# Fitting a nanobody to the helices of a Fibrobacter toxin

A helical surface that mixes greasy, polar and charged side chains poses a chemical problem: a binder must cover the hydrocarbon without depriving the polar groups of partners. Here the surface belongs to a RelE/ParE family toxin from a type II toxin-antitoxin system of Fibrobacter, and the binder is a nanobody. All structures are modeled and all effects on binding are predicted from them, with nothing measured.

Target sequence: MNVVWHAQAEEALVNAAVYIQNHFGIRFREKFVGNVRQTELALRLNPYLGKLEPLLVKREKEYRSIVVGSLNKIIYYVDRDVIYIADFWDVRREPKALAEQTNLFKK

Starting nanobody: QVQLQESGGGLVQPGGSLRLSCAASGDFRSVVLLGWYRQSPGKQRELVATILSNGLTNHVYSVKGRFTISRENAKNAWYLQMNSLKPEDTGVYYCHALTRLLTDSWGQGTQVTVSS

In silico complex, binder last:
């Protein structure tokens, strides 16, 4: 199944990777990115691995999430046999902000 | 893909200056982080300086105030101005680019030797 990253999710991933490299070095950024790519591969094989996202219930799309490492999660949905990565979220942020940020998508 | 070529290395006396240049070919617009790294004999490659696409720079403590990273987007190039050079600055200097696809590109390296 194909994976498509929304522009916001892609920007969040890039910003996180740059932050990690600047603060922890290139080796840690390589490991972080590797974890994201392995998770993306797992989703391609089983799009329903992520749990339903409690804060996004009753939206038009069925949002799911899956944790990457200890500090991030991928927010995604499946539409017409495509996996859409809607957000790349830092789990240390307020949970309410996730619901508000997701409202900026087409529902 | 981004391909990188360094220039500007050489032999210089302590207190001297050199300017390193990195020229990029390929999709330079995809680059999100540019940098310079160096490797002394017997040591691991270490960070010297980085510059973001928005112009924000970072320099390691040992070069702060002496080295300045800069970029020239019109020429797909970035530079390391190195002033007040010390023998400890001797090594092979590599330019580096990180792309939006989170892939690395490295130059082949240019030798900088600071010696009496």

Numbering runs sequentially along each chain, without an antibody numbering scheme. At the start, binder L102 in CDR3 lies against target L13, V14, A17 and V33, while binder D104 forms a salt bridge with target R29. In CDR1, V32 meets target V14 and L33 meets target Q21. Binder Y37, H96 and W106 gather around target I26, and Y37 also hydrogen-bonds to Q21.

Every replacement is in the nanobody. Each mutant is made from and compared with the working design, the best so far, and its replacements are dropped unless it takes over that role.

## CDR1 and CDR3 against the helices

L33D with L102K: probably a much worse binder, by prediction. The model finds no reliable pose. Both leucines offer hydrocarbon to the target, L33 to Q21 and L102 to the nonpolar patch around A17. Burying a charge in either place could be costly, though the pair cannot show which matters more.

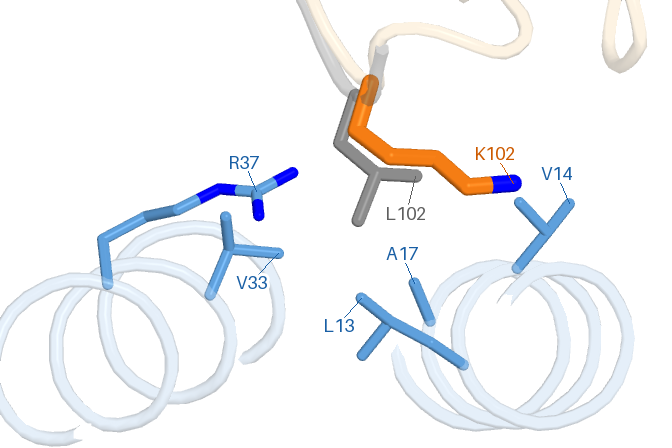
L102K laid onto the earlier pose near target L13, V14, A17, V33 and R37, with the old side chain gray, the new one orange and target residues blue. The close-ups each come from a single predicted structure, whose polar contacts are dashed; some don't hold up in repeat predictions, and the text doesn't count them.

Following L98S and D104P, the binder is predicted to bind far more weakly. Its placement becomes uncertain. In CDR3, L98 only grazes target V18, Q21 and R29, but D104 holds the salt bridge. Proline removes that charge and constrains the backbone, while serine removes bulk, and any of these could contribute.

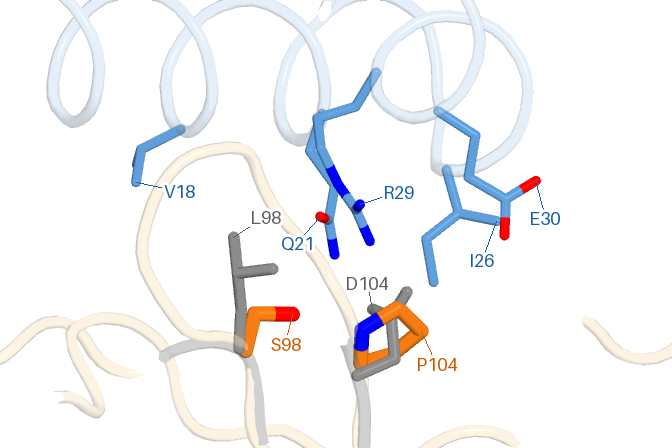
D104P and L98S laid onto the earlier pose near target V18, Q21, I26, R29 and E30.

L98R with L102R likely makes the binder much looser in the prediction. Again no dependable pose emerges. One arginine would sit near target R29, a like charge, and the other would face the nonpolar patch that leucine covers.

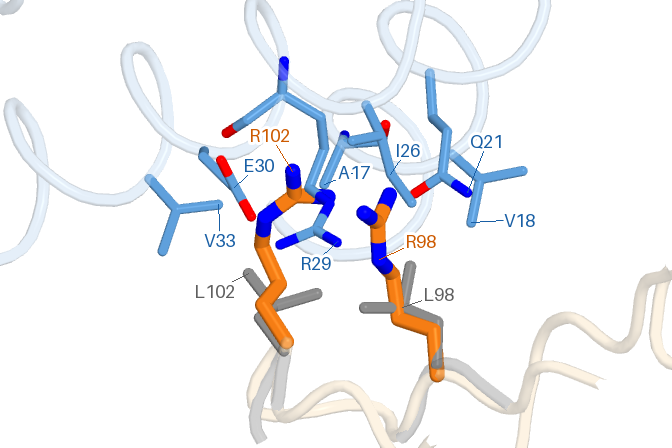
L102R and L98R laid onto the earlier pose near target A17, V18, Q21, I26, R29, E30 and V33.

L33Y with L102W: a predicted worse binder. Y33 rests on target V18 and hydrogen-bonds to Q21 and N22, while W102 keeps the leucine's partners and reaches R37. In CDR2, binder L52 now meets V18 and N54 bonds to target E11. These added contacts do not explain the decline, but they show that touching more of the target need not help.

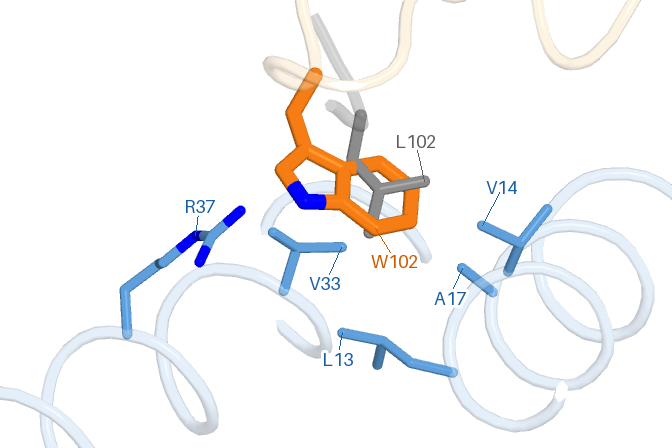
L102W beside target L13, V14, A17, V33 and R37.

Following D104W, modeled binding is far weaker. No pose can be trusted. The aspartate lies close to target E30, a like charge, yet also pairs with R29, and tryptophan removes both interactions. This lone replacement suggests that the salt bridge outweighs the repulsion, or that the large ring does not fit.

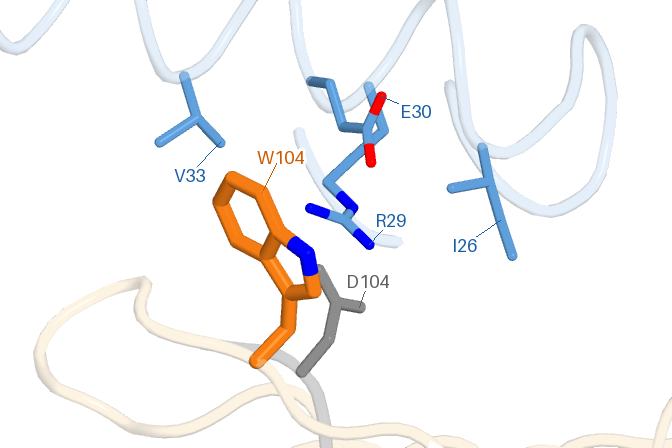
D104W near target I26, R29, E30 and V33.

L101E with L102N is expected to make the binder much looser. L101, in CDR3, only brushes target R37, and glutamate could in principle pair with it, but the model settles on no pose. Asparagine is near leucine in size, so its polarity may be the difficulty at the nonpolar patch.

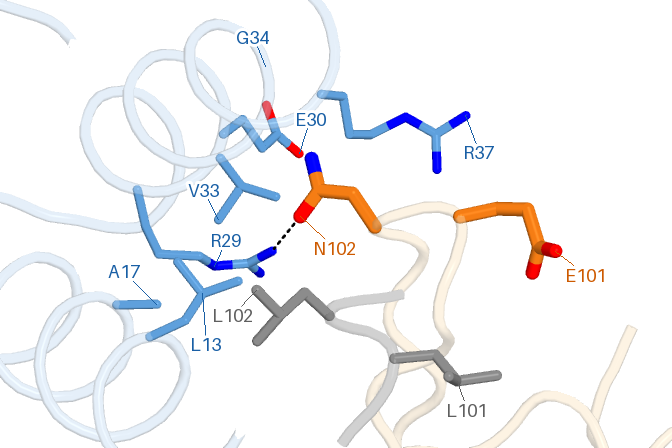
L102N and L101E near target L13, A17, R29, E30, V33, G34 and R37.

L33R: a much worse binder, according to the model. The leucine's contact with target Q21 gives way to an uncertain pose. Although Q21 is polar, a long charged side chain seems a poor neighbor here, perhaps because there is too little room or water for it.

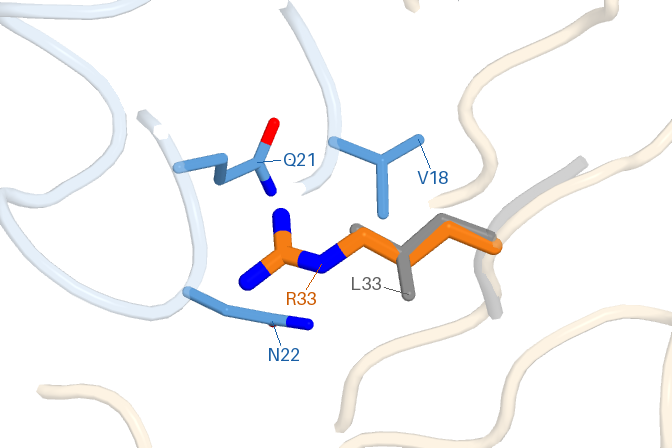
L33R laid onto the earlier pose near target V18, Q21 and N22.

Following R100F, the binder is predicted to bind more weakly. R100 in CDR3 just reaches target V14, and phenylalanine makes no lasting contact. The ring apparently adds hydrophobic surface without finding anything to cover.

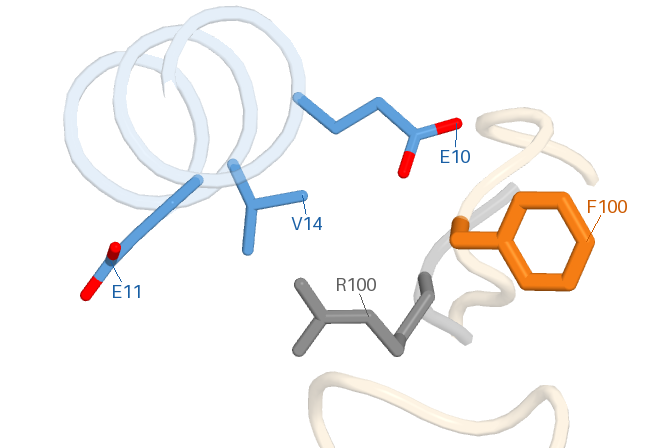
R100F near target E10, E11 and V14.

L33Y with L101P likely makes the binder far looser in the prediction. With no reliable pose, neither the contact of L33 with target Q21 nor that of L101 with R37 has a clear successor. Y33 allows a pose when paired with W102, so proline may be distorting CDR3, but it is not tested alone.

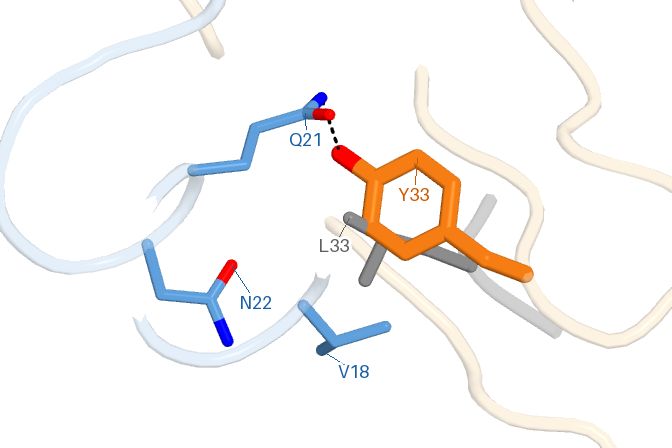
L33Y near target V18, Q21 and N22.

## CDR2 and CDR3 around target V18, N22 and R29

L52Q: a predicted better binder. Leucine at this CDR2 position hardly reaches target V18, whereas glutamine settles against it. Its longer chain may lay carbon on the valine while leaving the amide in water. This mutant becomes the working design.

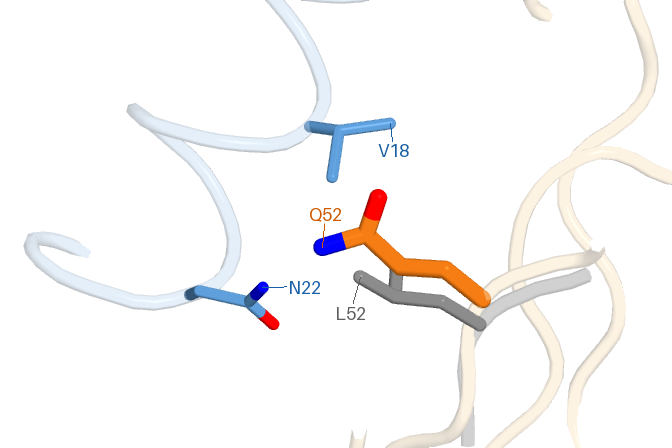
L52Q beside target V18 and N22.

Following H96Q and L98Y, the binder is expected to bind about as strongly as before. Q96 keeps the histidine's contact with target I26 and adds a hydrogen bond to Q21. Y98 lies on R29, as L98 now does, and extends to A17. Binder L102, however, loses A17 and V33, so gains and losses may cancel. Neither replacement is kept.

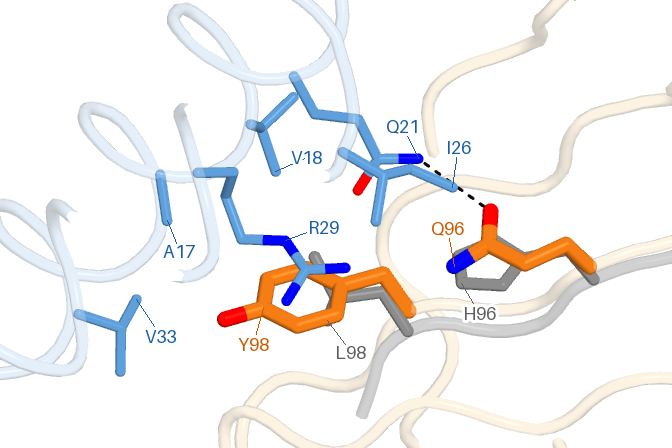
L98Y and H96Q among target A17, V18, Q21, I26, R29 and V33.

L98S with L102D is predicted to make the binder much looser. The pose shifts: S98 scarcely reaches target R29, and D102 abandons the nonpolar patch for a salt bridge with R37. Binder L101 moves onto V14 and A17, and N58 onto N22, but L33 leaves Q21 and binder T50 loses a hydrogen bond to N22. The new ion pair seems a poor exchange for the original packing.

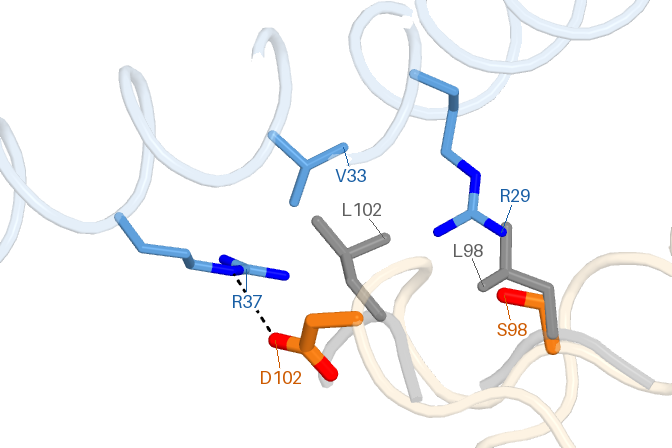
L102D and L98S near target R29, V33 and R37, with the old binder laid onto the new pose.

N58Q with R100G: a better binder in the model. N58 in CDR2 only skims target N22, while the longer glutamine hydrogen-bonds to its backbone. G100 stays marginally in touch with V14 and lacks the arginine's slight contact with E10. Binder V32 gains V18 and L33 gains N22, although Y37 loses its bond to Q21. The backbone bond is a plausible cause, but is not isolated. Both replacements enter the working design.

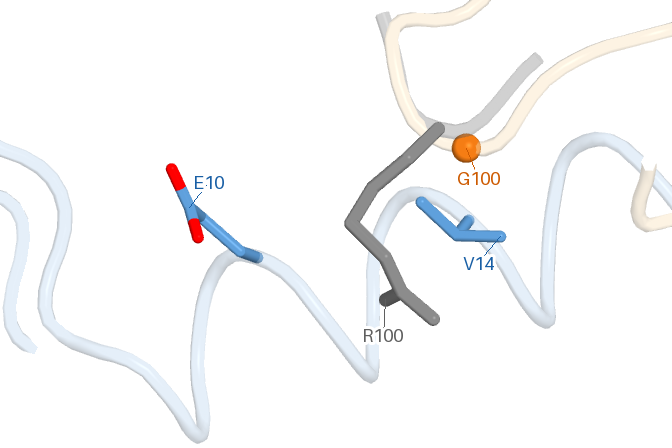
R100G near target E10 and V14.

## CDR1 and the rim of the interface

Following V32T and L101I, predicted binding is far weaker. These modest changes leave no credible pose. Threonine puts a hydroxyl where V32 covers target V14 and V18, and isoleucine brings branching close to the backbone where L101 brushes R37. Either could be responsible.

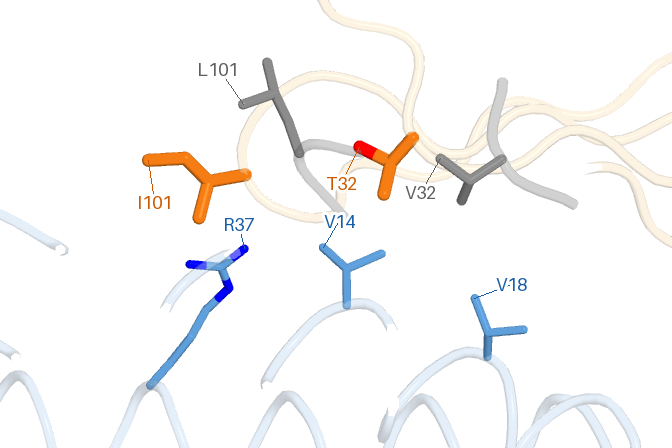
V32T and L101I near target V14, V18 and R37.

Q52S with G100R likely leaves the binder neither tighter nor looser in the prediction. Serine loses the glutamine's hold on target V18, arginine grazes V14 as glycine does, and binder Q58 gains packing on N22. Small effects may offset one another. The working design keeps Q52 and G100.

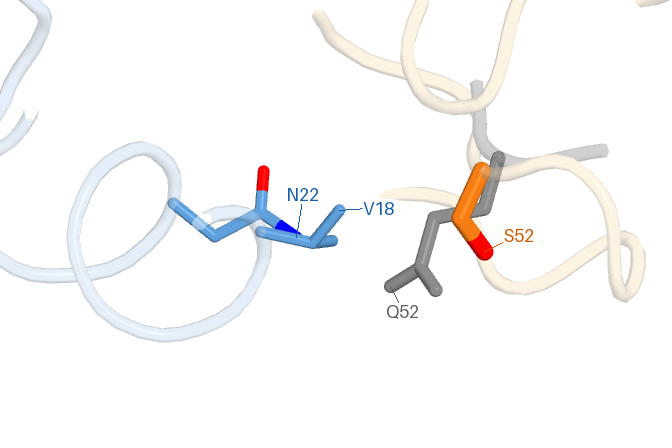
Q52S near target V18 and N22.

L33D: a much worse binder, as computed. By now L33 spans target V18, Q21 and N22, and aspartate keeps only a hydrogen bond to Q21. The pose shifts, bringing binder L101 onto target W5 and E10, pulling V32 and Q52 off V18 and breaking the bond from T50 to N22. Together with L33R, this suggests that position 33 tolerates neither sign of charge.

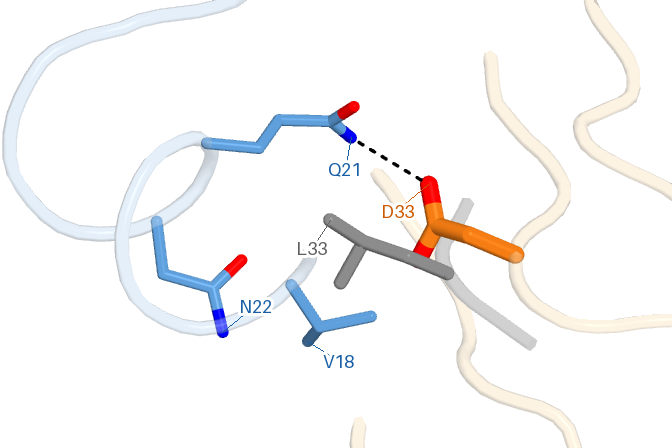
L33D near target V18, Q21 and N22.

Following L34I and Q52S, the binder is expected to bind more weakly. Position 34 in CDR1 has no steady target contact with either side chain, and S52 only skims the V18 that Q52 rests on. Lost packing may contribute, but the earlier mutant with S52 holds level, so an indirect effect of I34 is also possible.

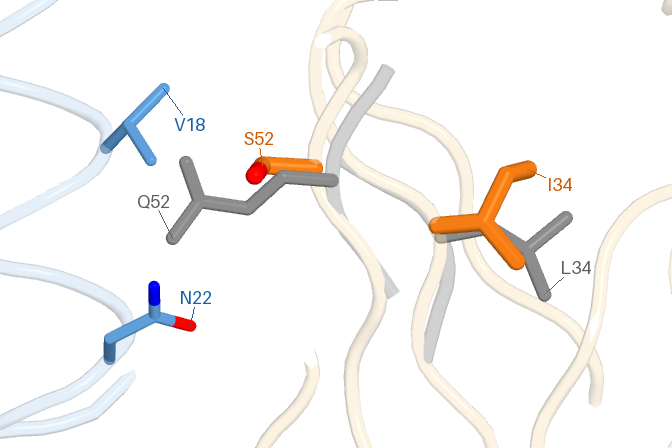
Q52S and L34I near target V18 and N22.

V31I with G100R is predicted to make the binder tighter. The contacts do not explain why: position 31 in CDR1 stays clear of the target, and position 100 still just brushes V14. The replacements may alter loop shape or flexibility, and neither can be credited alone. Both enter the working design.

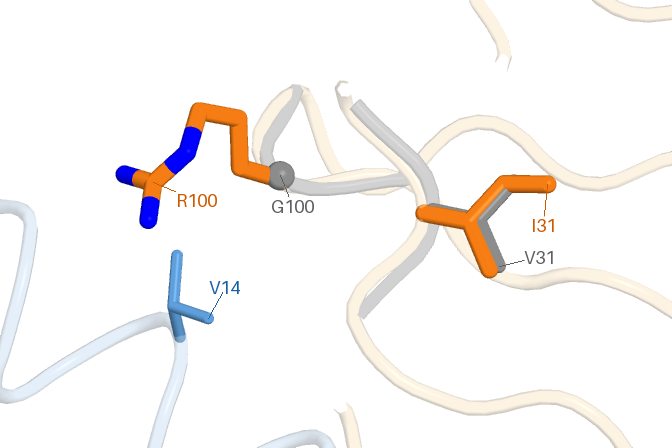
G100R and V31I with target V14.

## What the site asks of a binder

That last mutant is the best design overall and is predicted to bind far better than the start, with a confidently modeled interface. It carries V31I, L52Q and N58Q, and position 100 has returned to arginine.

Final nanobody: QVQLQESGGGLVQPGGSLRLSCAASGDFRSIVLLGWYRQSPGKQRELVATIQSNGLTQHVYSVKGRFTISRENAKNAWYLQMNSLKPEDTGVYYCHALTRLLTDSWGQGTQVTVSS

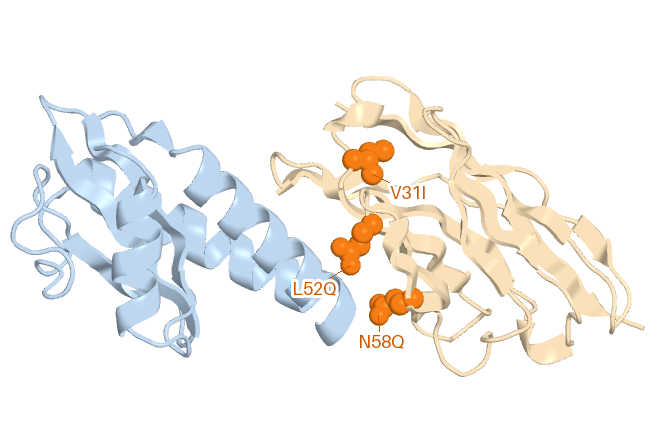
The final complex, with the target pale blue, the binder pale orange and side chains that differ from the start as orange spheres.

The predictions favor a core of moderately sized aliphatic side chains: binder L102 on target L13, V14, A17 and V33, V32 on V14 and V18, and L33 across V18, Q21 and N22. Binder Y37, H96 and W106 enclose target I26, although Y37 and W106 are never varied. Target R29 is served by packing from L98 and a salt bridge from D104, despite nearby E30.

Around that core, the models favor neutral polar groups with enough reach. Binder Q52 rests on target V18, Q58 bonds to the backbone of N22, T50 also bonds to N22, and H96 bonds to Q21. I31 and R100 are favored as a pair, for no reason visible in the contacts.

The predictions argue against charge at binder position 33, tryptophan at 104 and phenylalanine at 100. Charged or polar residues at 102, threonine at 32, proline in CDR3 and aromatics at both 33 and 102 also fare poorly, though only tested in pairs. In these models, a new hydrogen bond or salt bridge does not make up for displacing the hydrophobic core.